Student: A histidine sits among the leucines and isoleucines of this site. What protein is it in, and how does the minibinder meet it?

The target sequence is MPEEENAKKFLSQIADRFIDSKKVKTSTILSKLVSIRYKDKGEIREYIMKMSNLVTRLRALKLELSNNILVHLVLISLPAQFSPFKISYNTQKEKWSLNVLISQCVQGEERLK

The starting binder is SELERELRALPISDPDDQIIKFLMGDLAEAVERGQEQYIPMFPVLARRAKSPRLRRLAIRMYEDFAERAANN

Here is the predicted structure of the unmutated complex.
């Protein structure tokens, strides 16, 4: 009887649509992460935590950002007045954790005041 | 790959472009491991880059990865 074949095809088509929806959601969040910018309003720590929320949403979609990708996304979101901080990052050899990045951004923010 | 080698060799002095160059390297490695969700990020990074050579390389990497993904 072809009923089993039709049911398998139907379930496969539903699974394909669900996979496609997750890819679109993932791509949308990733594009937002590249495009988001800190506007010098509020504390930098709060801004970085907002970006962390987007990262958590990606993890729920089964995409775990590496530490390097996350750190670089945060850095490109910072405006030109953070250039001395970015230069320091670009010239040093250490891999930064997110906590180190937050601390450096807060320190950089204080210098601008 | 040859594009990744070209990326690593590209001299960049602008602090923002240097970070974009780092990010492009990280994303390319992830795509090579099968994380195709990152492929659309390359055109977005191209729009952010100031260096014309970096922009062109981001687009070339996008085209290469997208073509390979379509053939799988």
């Amino acid at each position: 009887m072809p009923e089993e074949e039709n049911a398998k095809k139907f379930l496969s088509q539903i699974a394909d649509r669900f996979i496609d929806s997750k890819k679109v959601k993932t791509s949308t969040i990733l594009s937002k992460l590249v495009s988001i910018r800190y506007k010098d309003k509020g504390e930098i720590r709060e801004y970085i935590m907002k970006m962390s929320n987007l990262v958590t949403r990606l993890r729920a979609l089964k995409l775990e950002l590496s530490n390097n990708i996350l750190v670089h996304l945060v850095l490109i979101s910072l405006p030109a007045q953070f250039s001395p901080f970015k230069i320091s990052y670009n010239t040093q050899k250490e891999k930064w954790s997110l906590n180190v990045l937050i601390s450096q951004c807060v320190q950089g923010e204080e210098r601008l005041k | 790959s040859e594009l990744e080698r070209e990326l690593r060799a590209l001299p960049i002095s602008d602090p923002d472009d240097q970070i974009i160059k780092f990010l492009m390297g990280d994303l390319a490695e992830a795509v090579e491991r099968g994380q195709e969700q990152y492929i659309p990020m390359f055109p977005v990074l191209a729009r952010r880059a100031k260096s014309p050579r970096l922009r062109r390389l981001a687009i070339r990497m996008y085209e290469d990865f997208a073509e390979r993904a379509a053939n799988n």

Tutor: That is H72 of the retrovirus-related Pol polyprotein from transposon TNT 1-94 of Dendrobium catenatum, possibly just one domain of it. Binder helix 2 lies against H72 and its neighbours I69, L73 and I76, reaching the target's K86 and N90. Binder helix 3 covers the target's L30, V34 and L63. Every structure and outcome here is predicted by computer, with nothing measured at the bench.

Student: The first round changes the binder by Q18->N/D26->W. What happens?

Tutor: It ranks about the same, so the start remains the working design. In helix 2, D26 hydrogen-bonds to the target's H72. Tryptophan instead lies against the target's L33, M51, L73 and I76, while N18 leaves target N90 for T26. The binder sits differently, so this says little about either side chain in the original arrangement.

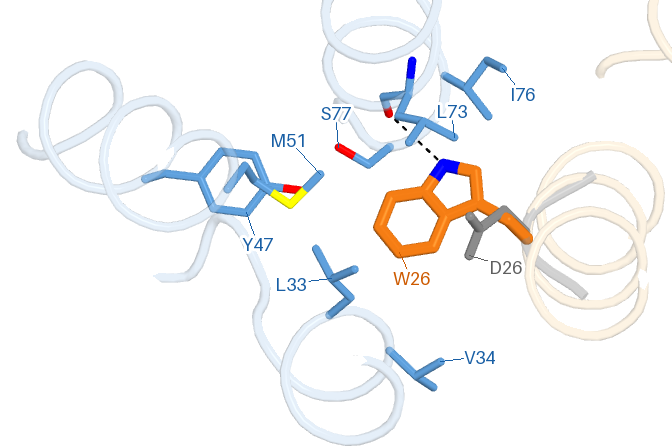
D26->W near target L33, M51, L73 and I76, with the old binder laid onto the new pose; old side chains are gray, new ones orange and target residues blue. Here and below, any dashes link polar atoms that lie close in one sampled model; only those that persist from model to model count as bonds in the text.

Student: What about I20->L/R48->K?

Tutor: The ranking holds steady, and neither is kept. Leucine rests more fully on the target's I76. In helix 3, lysine loses arginine's hydrogen bonds to the backbone of target V34 and I76 but still touches both residues, and remains a positive charge near target R37.

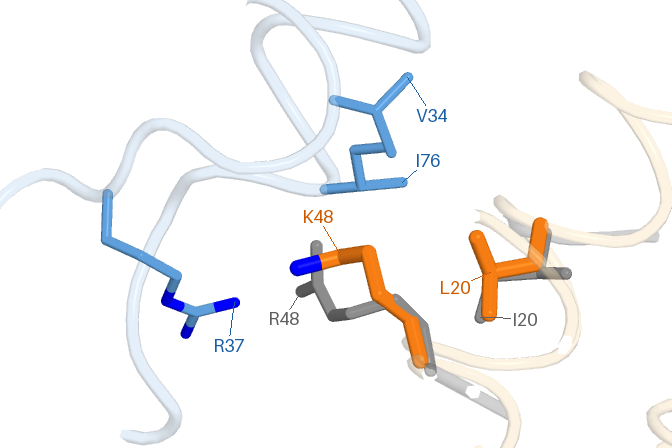
I20->L and R48->K with target V34, R37 and I76.

Student: And I19->V/L23->M?

Tutor: The modelled interaction gets much weaker. Both sit in the hydrophobic face of helix 2. The shorter valine no longer reaches the target's K86, methionine trades target I69 for I76, and the binder's F22 loses target Y89. Close fit seems to matter here, though either change could be responsible.

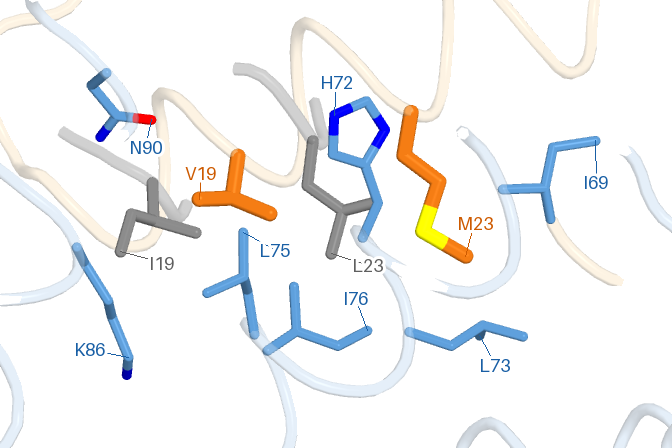
I19->V and L23->M with target I69, H72, L73, I76 and K86.

Student: How does F22->N/Q35->E fare?

Tutor: It ranks worse. The binder's F22 spreads its ring over the target's H72, Y89 and N90, whereas asparagine only grazes H72 and N90. Loop position 35 hardly meets target L63 either way, so the missing ring is the likelier cause.

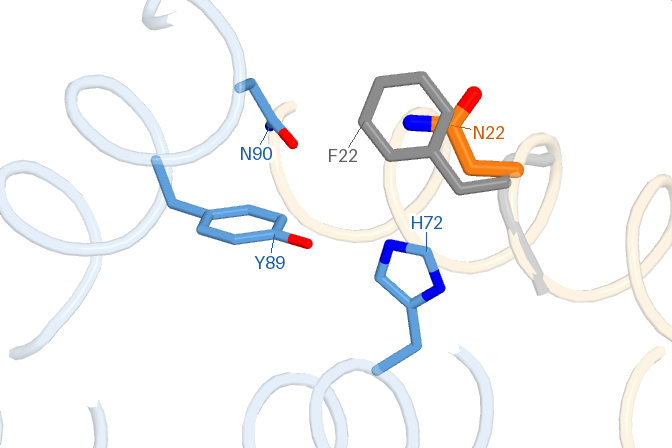
F22->N with target H72, Y89 and N90.

Student: What comes of P15->R/L23->F?

Tutor: A far worse ranking. The binder's P15 rested on target I87, its backbone hydrogen-bonded to N90, and L23 fitted against target I69, H72 and L73. Both replacements are bulkier, but the variant has no reliable pose, so crowding is only a guess.

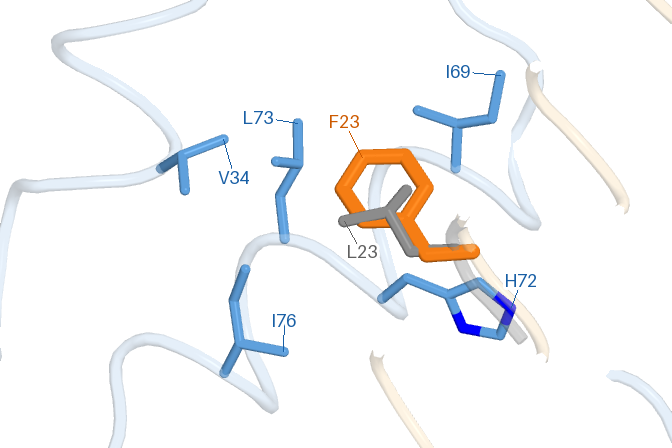
L23->F with target I69, H72, L73 and I76.

Student: And P15->E/I19->R?

Tutor: This also ranks far worse. The binder shifts: glutamate forms a salt bridge with the target's R37, and arginine hydrogen-bonds to target Y47, S77 and nearby backbone. Those bonds apparently cannot replace the original arrangement, with I19 nestled among target H72, L75, I76 and K86.

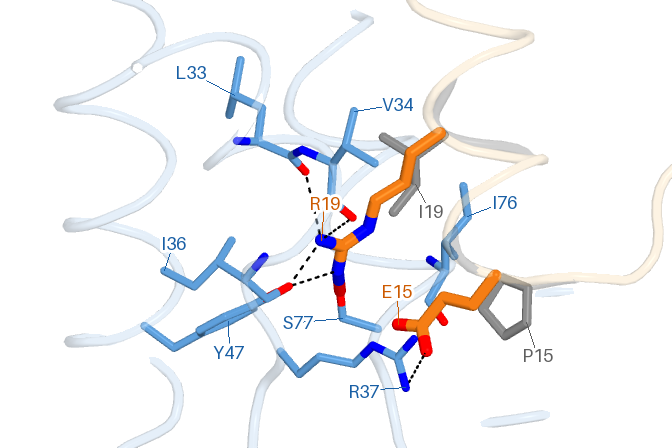
P15->E and I19->R near target V34, R37, Y47 and S77, with the old binder laid onto the new pose.

Student: What does D16->P/L45->P do?

Tutor: It makes the modelled interaction much weaker. Binder position 16 loses its salt bridge to the target's K86, and position 45 lets go of target V34. Proline also lacks the backbone NH that helices use for hydrogen bonding, so distortion may contribute, especially within helix 3.

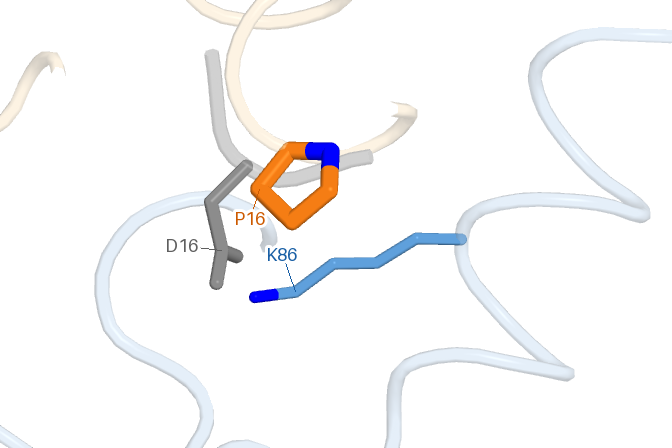
D16->P with target K86.

Student: Next is D16->Q/Q37->I.

Tutor: The modelled interaction gets stronger, and this becomes the working design. In helix 3, Q37 touched only the target's T26, while isoleucine adds K23, L30 and L63, plausibly covering more nonpolar surface. Q16 swaps the salt bridge for hydrogen bonds to target K86 and the backbone of I76. The changes arrive together, so neither can claim the gain alone.

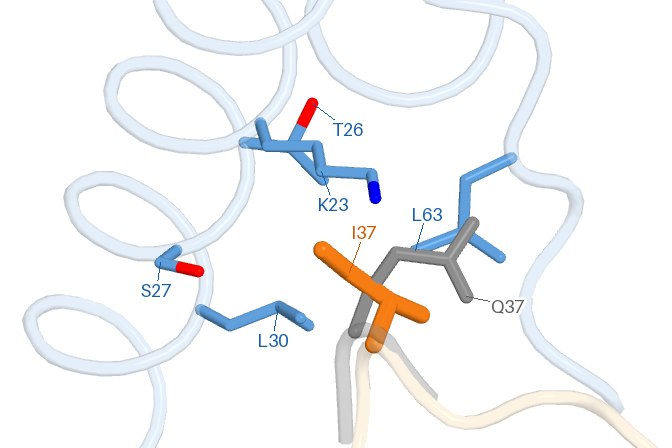
Q37->I with target K23, T26, L30 and L63.

Student: From there, what about Q18->T/I19->L?

Tutor: It ranks level with the working design, which stays. Threonine still touches the target's N90 but drops a hydrogen bond to it. Leucine keeps isoleucine's contacts and adds target Y89, which the binder's F22 loses. A hydrophobic residue of equal size seems acceptable at 19.

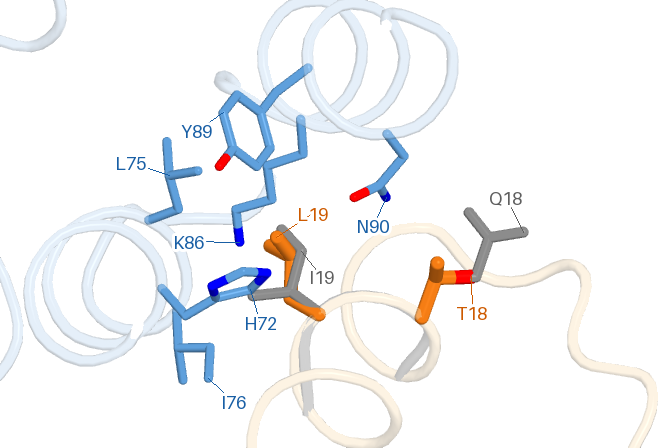
Q18->T and I19->L with target H72, L75, I76, K86, Y89 and N90.

Student: And P15->R/I37->H?

Tutor: That ranks far worse. The pose changes, with arginine leaving the target's I87 to hydrogen-bond with H72 and N90. Histidine merely brushes target K23, abandoning the rest of the patch isoleucine covered. Every replacement of the binder's P15 so far accompanies a shifted or uncertain pose, though always alongside another change.

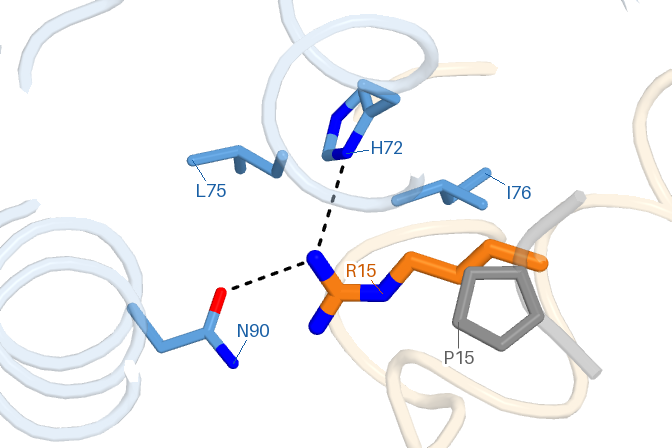
P15->R near target H72, I76 and N90, with the old binder laid onto the new pose.

Student: How about V44->W/R48->Y?

Tutor: The ranking is much worse. In helix 3, V44 touched the target's V34, and R48 hydrogen-bonded to target backbone. Large rings may not fit there, but without a trustworthy pose the contacts cannot tell us.

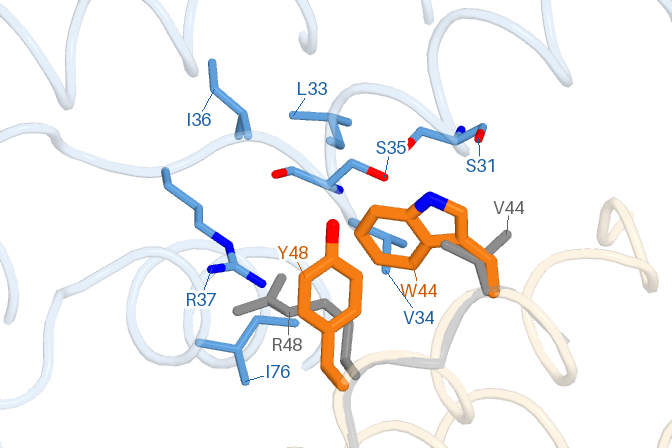
V44->W and R48->Y near target S31, V34, R37 and I76, with the variant laid onto the earlier design's pose.

Student: What follows from Q16->D/R48->Q?

Tutor: No real change in rank, and neither is carried forward. Aspartate restores the salt bridge to the target's K86. Glutamine keeps a hydrogen bond to the backbone of target V34 and bonds to R37 instead of setting a like charge beside it. This hints that I37 mattered more than Q16 in the earlier gain, though the change at 48 could mask a loss.

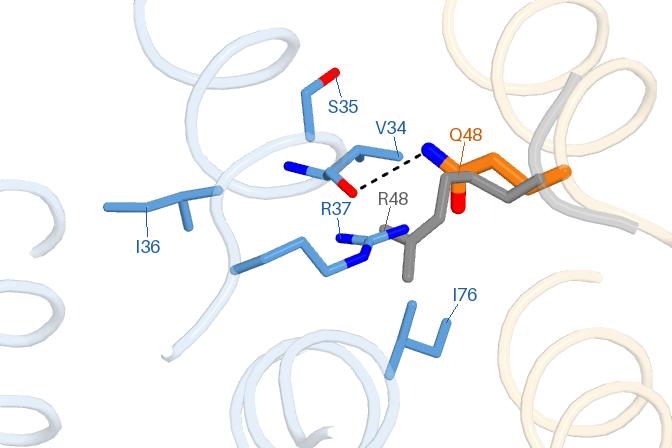
R48->Q with target V34, R37 and I76.

Student: And Q16->E/I37->M?

Tutor: Here the modelled interaction gets weaker. Glutamate forms a salt bridge with the target's K86 but loses I76, and methionine keeps target T26, L30 and L63 but loses K23. Since aspartate was tolerated at 16, the flexible methionine may be the poorer fit, but that is uncertain.

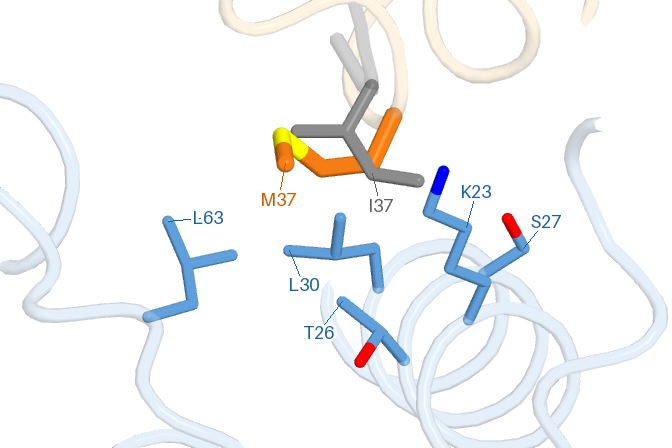
I37->M with target K23, T26, L30 and L63.

Student: What about I19->V/Y38->E?

Tutor: It ranks worse. Valine again falls short of the target's K86, and loses N90 too. In helix 3, Y38 lay against target L30, L63, L65 and I69. Glutamate scarcely reaches them, and its charge is probably ill suited to that greasy patch.

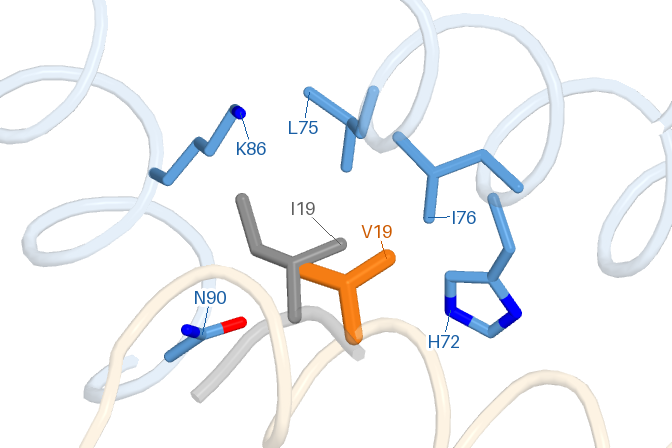
I19->V with target H72, L75, I76, K86 and N90.

Student: And L23->Y/I37->V?

Tutor: Far worse in rank, with no dependable pose to explain why. Tyrosine may be too large for the binder leucine's place against target I69, H72 and L73, and valine may cover less than isoleucine did.

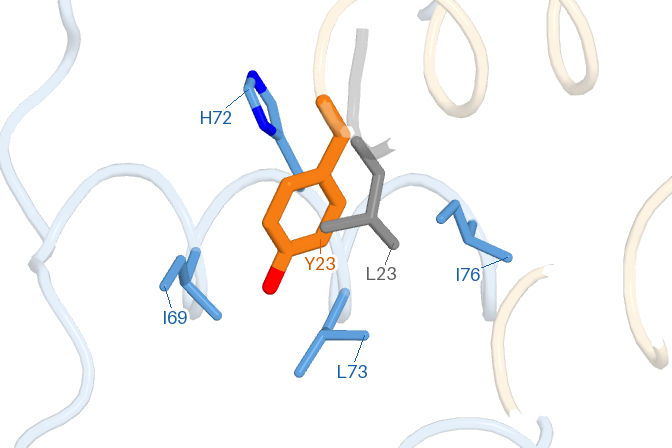
L23->Y with target I69, H72, L73 and I76.

Student: How does Y38->V/V44->K turn out?

Tutor: It ranks better and becomes the working design. Valine keeps the target's L30 and L63 while giving up L65 and I69. Lysine still touches target V34 and adds a hydrogen bond to S31. The binder's Q35 now rests on target L63 and bonds to the backbone of E64, perhaps because the smaller residue at 38 makes room, while binder L45 loses V34. Which change helps more is unresolved.

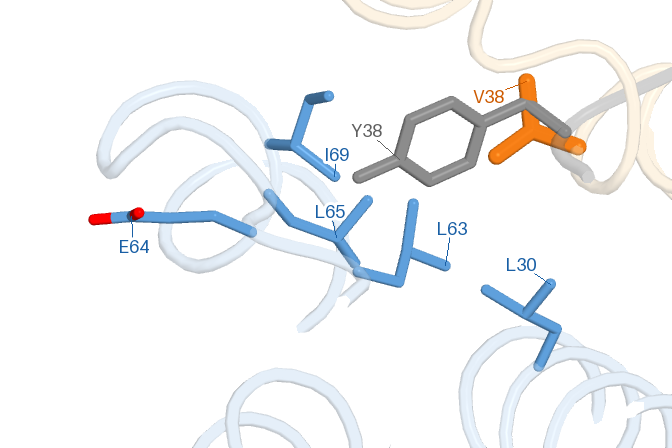
Y38->V with target L30, L63, E64, L65 and I69.

Student: Which design is best overall?

Tutor: That one, carrying D16->Q/Q37->I/Y38->V/V44->K. It ranks far better than the start, and its interface is predicted with confidence.

Its sequence is SELERELRALPISDPQDQIIKFLMGDLAEAVERGQEIVIPMFPKLARRAKSPRLRRLAIRMYEDFAERAANN

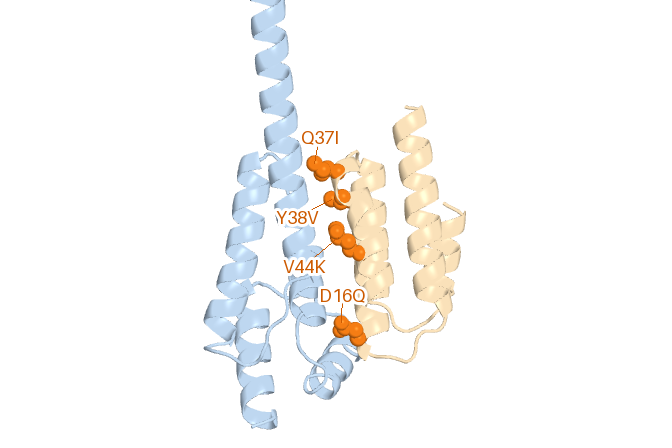
The final complex, with the target pale blue, the binder pale orange and side chains that differ from the start as orange spheres.

Student: So what does this target want from a binder?

Tutor: Bearing in mind that the changes came in pairs, the predictions favor a closely fitted hydrophobic face on helix 2 around the target's H72: isoleucine or leucine at binder position 19, phenylalanine at 22 and leucine at 23, with proline kept at 15. On helix 3 they favor isoleucine at 37 and a nonpolar residue such as valine at 38, over the target's L30 and L63.

Polar side chains suit the edges: glutamine or aspartate at 16 facing target K86, lysine at 44 facing target S31, and arginine, lysine or glutamine at 48 near target V34. The predictions argue against shortening 19 or 22, placing charge at 19 or 38, putting aromatic rings at 23 or at 44 and 48 together, and adding prolines within the helices.